# Reading an antibody interface on a DNA ligase BRCT domain

The starting design is an antibody Fv that sits against a helix and the preceding loop in the BRCT domain of DNA ligase from Trichormus variabilis. Every structure and outcome here is a model's prediction, untested by experiment.

Target sequence: NANLKLVGKTFVITGTLPTLKRDEAKALIQKAGGKITESVSKKTDYLVVGEDAGSKLEKAQTLGIKQLSEAELLKILA

Starting design: VH: QVQLVQSGAEVKKPGASVKVSCKAFGYSLTSYAIHWVRQAPGQGLEWVGWIDPDDGDTNYAQKFQGRVTMTRDTSISTAYMELSRLRSDDTAVYYCARLYYGKLFFAIWGQGTMVTVSS VL: DIQMTQSPSSVSASVGDRVTIACRASESNTENFNWYQQRPGKAPQLLIYAASNLYSGVPSRFSGSGSGTDFTLTINSLQPEDFATYYCQQYGKLTVTFGGGTKLEIK

Co-folded model of the target and the binder:
Amino acid sequence: NANLKLVGKTFVITGTLPTLKRDEAKALIQKAGGKITESVSKKTDYLVVGEDAGSKLEKAQTLGIKQLSEAELLKILA
Amino acid sequence: QVQLVQSGAEVKKPGASVKVSCKAFGYSLTSYAIHWVRQAPGQGLEWVGWIDPDDGDTNYAQKFQGRVTMTRDTSISTAYMELSRLRSDDTAVYYCARLYYGKLFFAIWGQGTMVTVSS
Amino acid sequence: DIQMTQSPSSVSASVGDRVTIACRASESNTENFNWYQQRPGKAPQLLIYAASNLYSGVPSRFSGSGSGTDFTLTINSLQPEDFATYYCQQYGKLTVTFGGGTKLEIK
């Protein structure tokens, strides 16, 4: 049940995360029912933001997309 | 130091195309969108569009749809803007620009490229 | 695309005067309103970001205010170096729009 908290939610991951590799973060999100895409669009629910994440961050900001740090993502998944 | 350096001035005839380059120094080109903004002599600033050099995605102002193409070559840290079917009112200084990290304002501007379209 | 109406297009003022420049966006959801100063032959330089935040190194006589669709740049006690052209700018929904500019001339 906790593992399905992200059903219907679309994520983009950008930048370098503090502890997770990109593939690890994708797997955690997918295991919880979330969808991963490579591009930010109006359909994106969350941007998971690491270091040096300028271009995708820029797009997300102009579209009002909610940002999550790695720590915030992990808290949601706990 | 972070810097954007543009190609030199161009003189073109109506109907031709022009391709302006913007080379990035001091940061990874793929980390930030490159925006293009032009300014006709004595006139205001006009946004042309952006390219995301990471994946090549673009977004153009409606006025330029069908006439502008933005590309990049990441191996030489360079973005390009090509404007086709030039007419005299395309005469302008063309700037490339990049945002301040995490903000939505232009902090880094190229020096500008004068494109003159005359018969 | 979001439209931006900037007024006045020009203003003639004296050193020491207070000047107000207005900018209006066609949509109320634009939050990222910025103000730039441009001197002849130079690229624009940021003054105010996110409507009211003074950029580092910009004199405190500059201020920004507004929300929704209506925004204002105010210059208190004009100095000789303030005679330039001013632009508002928004960046929302993946598109950028500049206001038409306000040329501030010395009387």

HC and LC mark the antibody's heavy and light chains, each numbered sequentially.

Target Glu58 takes hydrogen bonds from HC His35 and LC Tyr91, with HC Leu99 and Leu104 packed alongside. HC Asp52, Asp54, Asp55 and Asp57 form an acidic patch facing target Lys56 and Lys59. HC Tyr101 rests on the target's loop, while the LC backbone bonds to target Thr62. This design is our initial parent sequence, meaning the best so far, against which a mutant is judged.

## HC serine 31 to tyrosine, histidine 35 to glutamine, tyrosine 101 to asparagine

What happens when these mutations arrive together? The mutant ranks far lower. In the parent sequence, HC Ser31 bonds to the target's backbone, His35 to target Glu58, and Tyr101 covers the target's loop. The mutant cannot be placed reliably, so we cannot tell which interactions survive.

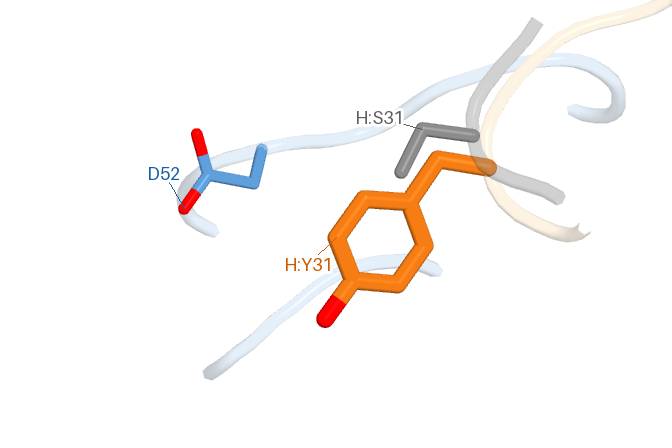
HC serine 31 to tyrosine is shown with target Asp52, with the old side chain gray, the new orange and the target blue. In every panel, a dashed line is a polar contact in that particular model; the text goes by what most predictions agree on, which may be fewer bonds.

## HC serine 31 to glutamine, aspartate 54 to glutamate, leucine 99 to isoleucine

Do mutations within the same chemical class matter? These are expected to enhance affinity, and the mutant becomes the parent sequence. HC Gln31 keeps a backbone bond to target Ser55, Ile99 still lies against target Glu58, and Glu54 gives up the salt bridge to target Lys56. HC Ala33 gains a backbone hydrogen bond to target Glu58, which may outweigh the losses, though no single mutation can be credited.

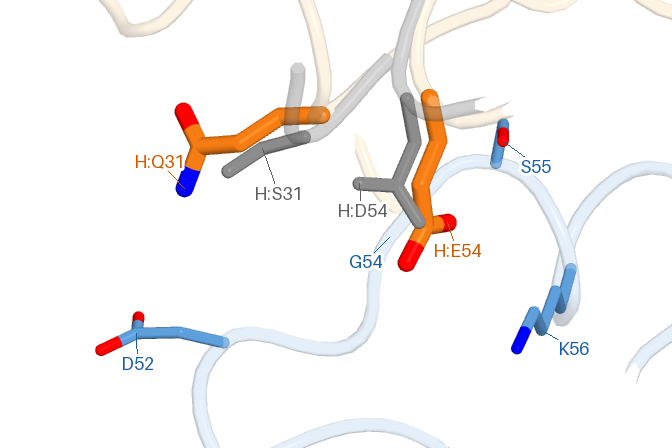
HC serine 31 to glutamine and aspartate 54 to glutamate appear with target Gly54, Ser55 and Lys56.

## HC glutamine 31 to serine; LC glutamate 31 to lysine, lysine 93 to glutamine

What if serine returns while LC charges change? Predicted binding is about the same, and the parent sequence stays. HC 31 and LC 93 bond to target Ser55 and Thr62 through backbone atoms, which the replacements also supply. LC 31 makes no lasting contact with either charge.

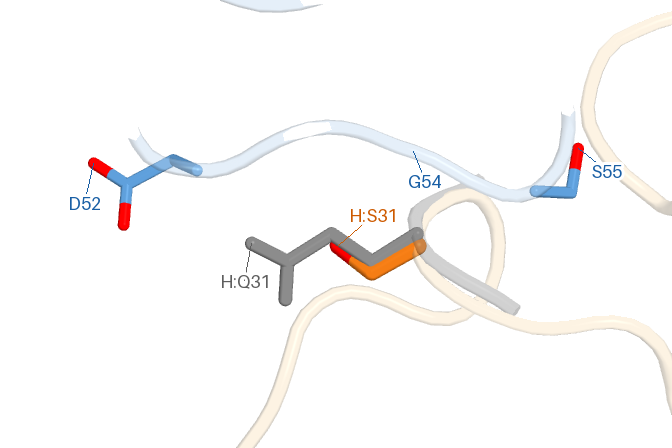
HC glutamine 31 to serine is drawn with target Asp52, Gly54 and Ser55.

## HC leucine 104 to tyrosine

How does an aromatic ring fare in place of this leucine? Predicted binding is far weaker. HC Leu104 nestles against target Glu58, Gln61 and Thr62, spanning a helical turn. The mutant has no dependable pose, but tyrosine is plausibly too bulky for that space.

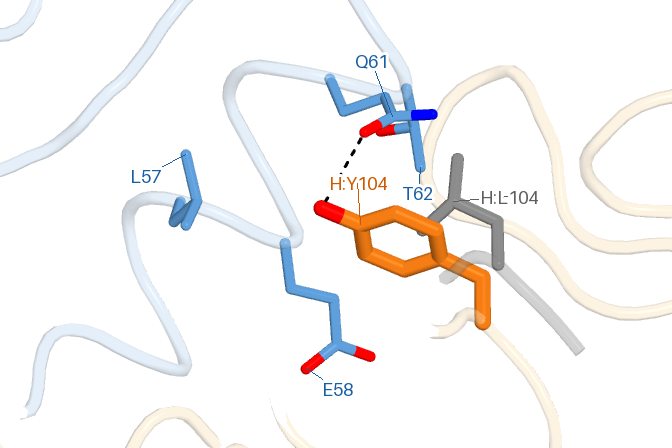
HC leucine 104 to tyrosine appears with target Leu57, Glu58, Gln61 and Thr62.

## HC tyrosine 101 to phenylalanine, glycine 102 to glutamine; LC glycine 92 to aspartate

What follows from removing a hydroxyl and giving these glycines side chains? The mutant ranks lower. HC Phe101 loses tyrosine's faint contact with target Ala53 and Leu57, but HC Gln102 adds packing on that leucine, and LC 92 still only grazes target Thr62. The contacts do not clearly explain the decline.

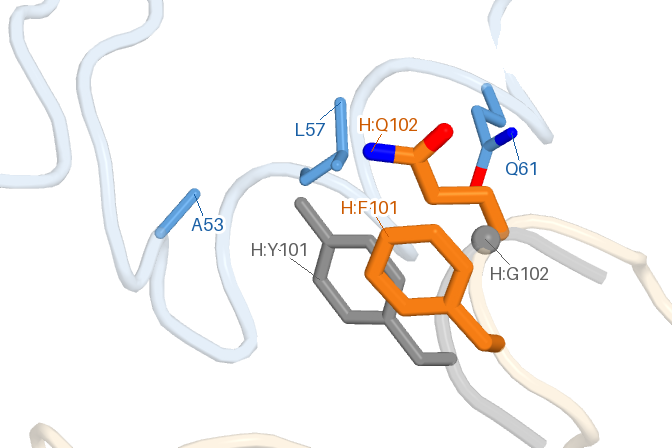
HC glycine 102 to glutamine and tyrosine 101 to phenylalanine are shown with target Ala53, Leu57 and Gln61.

## HC alanine 33 to asparagine, glutamate 54 to glutamine; LC tyrosine 91 to arginine

Where do two amides and an arginine leave the design? It ranks far lower, with no trustworthy pose. In the parent sequence, HC Ala33 and LC Tyr91 both bond to target Glu58, whereas HC Glu54 is peripheral. Disturbing the surroundings of target Glu58 is one possible cause.

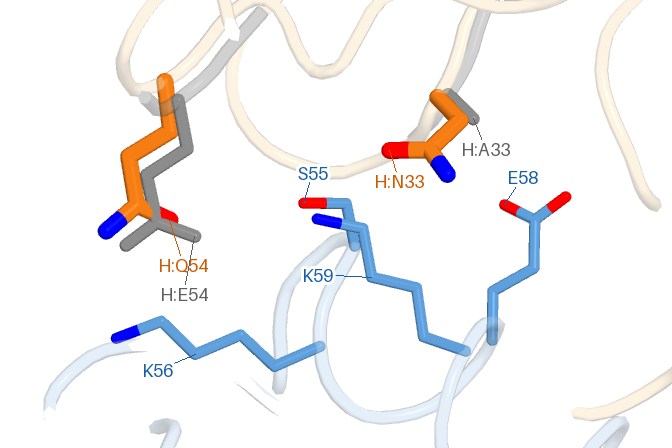
HC glutamate 54 to glutamine and alanine 33 to asparagine are overlaid on the earlier pose, with target Ser55, Lys56, Glu58 and Lys59.

## HC tyrosine 32 to arginine; LC tyrosine 91 to arginine, glycine 92 to glutamate

And the same LC arginine in different company? This combination is expected to reduce affinity. The antibody shifts, and LC 91 leaves target Glu58 and Thr62 for Gly64 and Lys66. Placing a positive residue near an acid does not guarantee a salt bridge.

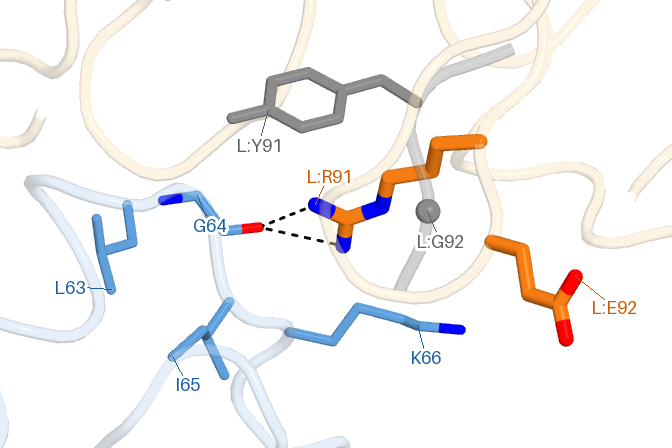
LC tyrosine 91 to arginine and glycine 92 to glutamate appear with target Leu63 through Lys66, the old binder overlaid on the new pose.

## HC aspartate 52 to isoleucine, leucine 104 to aspartate; LC tyrosine 91 to phenylalanine

What does redistributing polar and nonpolar groups do? Predicted binding becomes far weaker, and the pose is uncertain. The new side chains cannot reproduce HC Asp52's salt bridge to target Lys59 or LC Tyr91's hydrogen bond to target Glu58. HC Asp104 might also repel that glutamate.

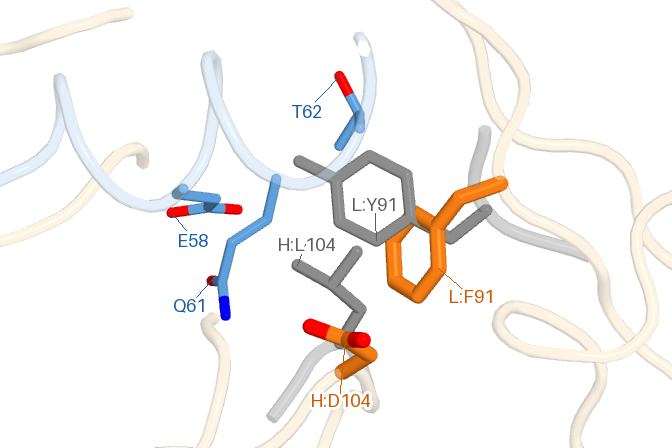
HC leucine 104 to aspartate and LC tyrosine 91 to phenylalanine are overlaid on the earlier pose, with target Glu58, Gln61 and Thr62.

## HC alanine 33 to leucine

How does enlarging this alanine to leucine play out? The mutant ranks higher and becomes the parent sequence. HC Leu33 keeps the backbone bond to target Glu58 and adds packing against it and target Lys59, while HC Glu54 gains a hydrogen bond to target Ser55. Charged side chains have hydrocarbon stems, and leucine probably helps by covering them.

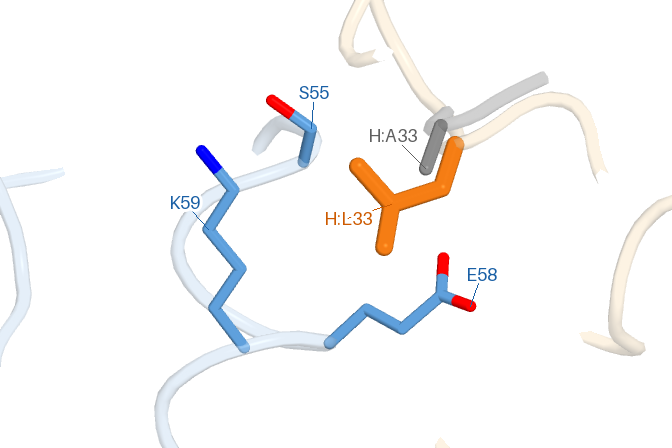
HC alanine 33 to leucine is shown with target Ser55, Glu58 and Lys59.

## HC leucine 33 to serine, aspartate 55 to tyrosine; LC lysine 93 to serine

What if all these positions carry hydroxyls? Predicted binding is weaker. HC Ser33 retains the backbone bond but loses the packing on target Glu58 and Lys59. HC Tyr55 makes new contacts with target Lys56, apparently without compensating, and LC Ser93 preserves the bond to target Thr62.

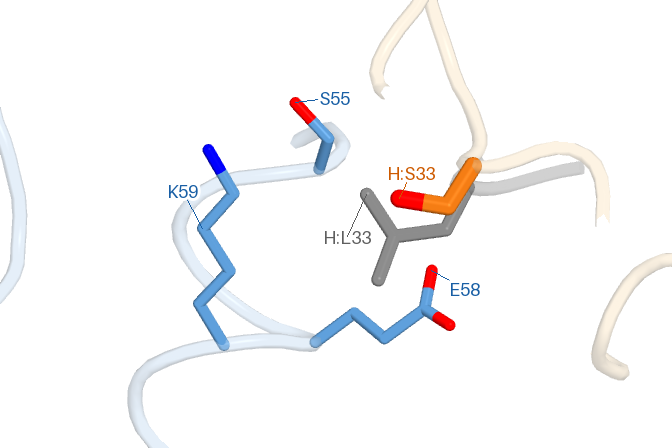
HC leucine 33 to serine is drawn with target Ser55, Glu58 and Lys59.

## HC aspartate 57 to glutamate, isoleucine 99 to valine, tyrosine 100 to glutamate

What comes of a longer acid, a smaller hydrophobe and an added charge? Predicted binding is stronger, and all three mutations enter the parent sequence. HC Glu57 still pairs with target Lys59, Val99 still meets target Glu58, and position 100 makes no persistent contact before or after. These contacts leave the gain unexplained.

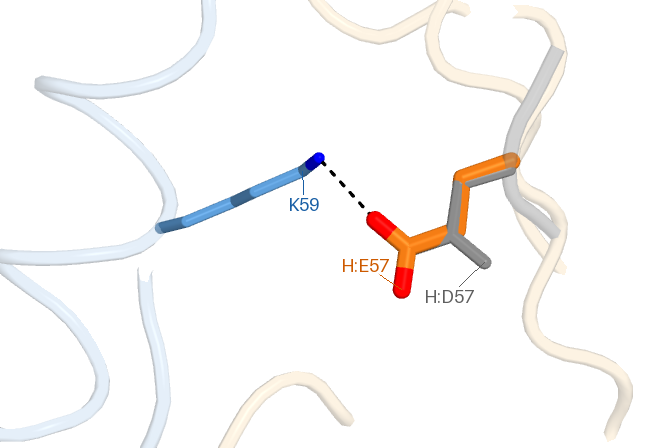
HC aspartate 57 to glutamate appears with target Lys59.

## HC tyrosine 101 to arginine, glycine 102 to glutamine, leucine 104 to phenylalanine

How does the third HC binding loop respond to this set? The mutant ranks far lower. HC Arg101 loses tyrosine's hold on target Ala53 and Leu57. HC Gln102 touches that leucine but lacks the backbone bond to target Gln61, and HC Phe104 no longer packs against target Thr62. Any of these losses could contribute.

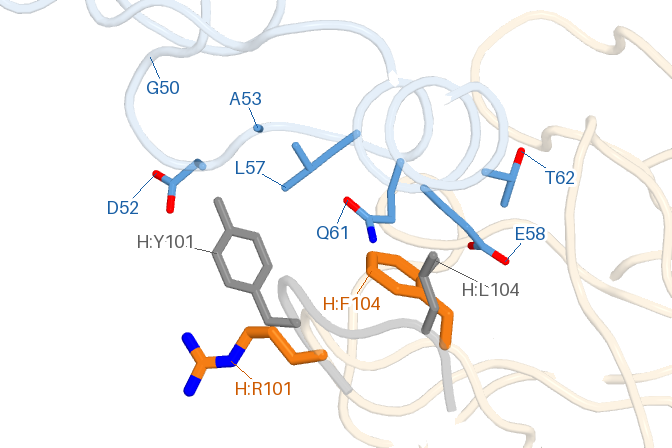
HC leucine 104 to phenylalanine and tyrosine 101 to arginine are shown with target Ala53, Leu57, Glu58, Gln61 and Thr62.

## HC threonine 30 to histidine, glutamine 31 to threonine, leucine 33 to asparagine

What about these mutations in the first HC binding loop? Together they are expected to reduce affinity. HC 30 and 31 meet target Ser55 as before, but HC Asn33 packs only against target Glu58, where leucine also reaches Ser55 and Lys59. This fits a preference for hydrophobic bulk at HC 33.

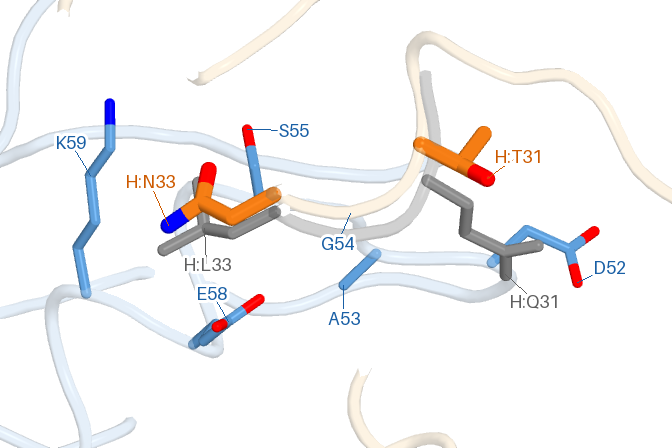
HC leucine 33 to asparagine and glutamine 31 to threonine appear with target Ser55, Glu58 and Lys59.

## HC tyrosine 32 to glycine, aspartate 55 to asparagine; LC tyrosine 91 to glutamate

Which way does replacing these tyrosines and the aspartate move the design? It ranks lower. LC Glu91 puts a negative charge beside target Glu58 where tyrosine offers a hydrogen bond, so repulsion is a likely contributor. Both HC positions remain marginal contacts, though HC Gln31 loses its backbone bond to target Ser55.

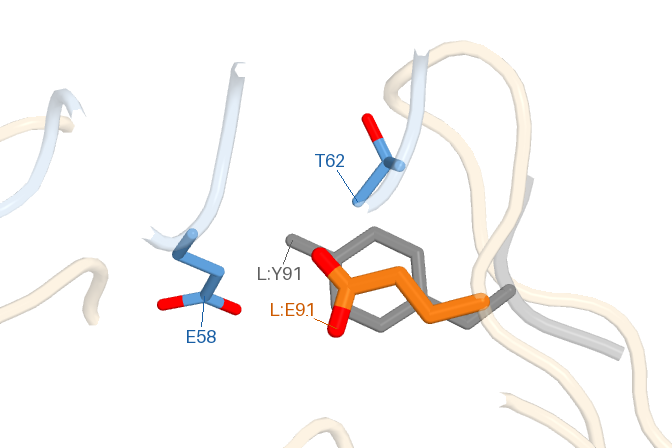
LC tyrosine 91 to glutamate is drawn with target Glu58 and Thr62.

## HC aspartate 52 to serine, glutamate 57 to methionine; LC leucine 94 to proline

What results from neutralizing these acids and adding a proline? Predicted binding is far weaker. HC Ser52 and Met57 touch target Lys59 but cannot pair with its charge, and a new salt bridge from HC Asp55 seems insufficient. LC Pro94 keeps the backbone bond to target Thr62 but loses packing against target Lys59 and Leu63.

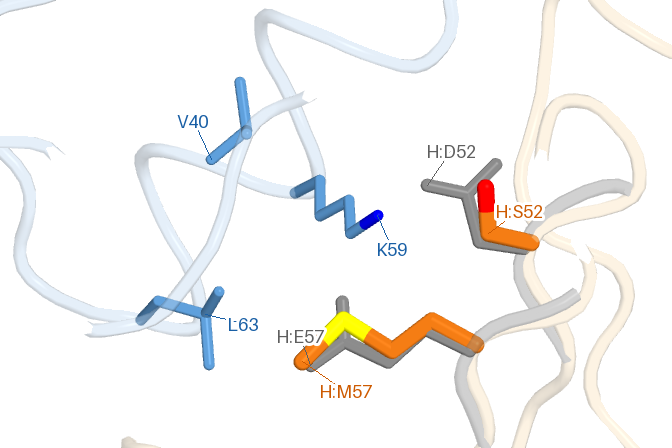
HC glutamate 57 to methionine and aspartate 52 to serine appear with target Val40, Lys59 and Leu63, the old binder overlaid on the new pose.

## What this target wants from a binder

The best design ranks far higher than the start and has a confidently predicted interface. It carries HC Gln31, Leu33, Glu54, Glu57, Val99 and Glu100, with the LC unchanged.

Final design: VH: QVQLVQSGAEVKKPGASVKVSCKAFGYSLTQYLIHWVRQAPGQGLEWVGWIDPEDGETNYAQKFQGRVTMTRDTSISTAYMELSRLRSDDTAVYYCARVEYGKLFFAIWGQGTMVTVSS VL: DIQMTQSPSSVSASVGDRVTIACRASESNTENFNWYQQRPGKAPQLLIYAASNLYSGVPSRFSGSGSGTDFTLTINSLQPEDFATYYCQQYGKLTVTFGGGTKLEIK

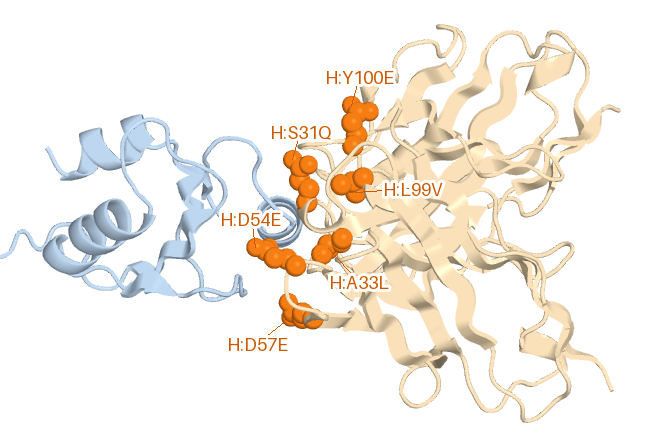
The final complex shows the target in pale blue and the binder in pale orange, with side chains that differ from the start as orange spheres.

The predictions favor surrounding target Glu58 and Lys59 with both polar partners and nonpolar packing. HC His35 and LC Tyr91 hydrogen-bond to the glutamate, while acids at HC 52 and 57 pair with the lysine. HC Leu33, Trp50, Val99 and Leu104, with LC Leu94, pack along the helix. HC Tyr101 holds the adjoining loop, and backbone bonds reach target Ser55, Gln61 and Thr62.

The clearest preferences, each isolated by a single mutation, are leucine over alanine at HC 33 and leucine over tyrosine at HC 104. Less directly, the combined mutants argue against polar residues at HC 33, either charge at LC 91, replacing HC Tyr101 or Gly102, and removing the acids that meet target Lys59.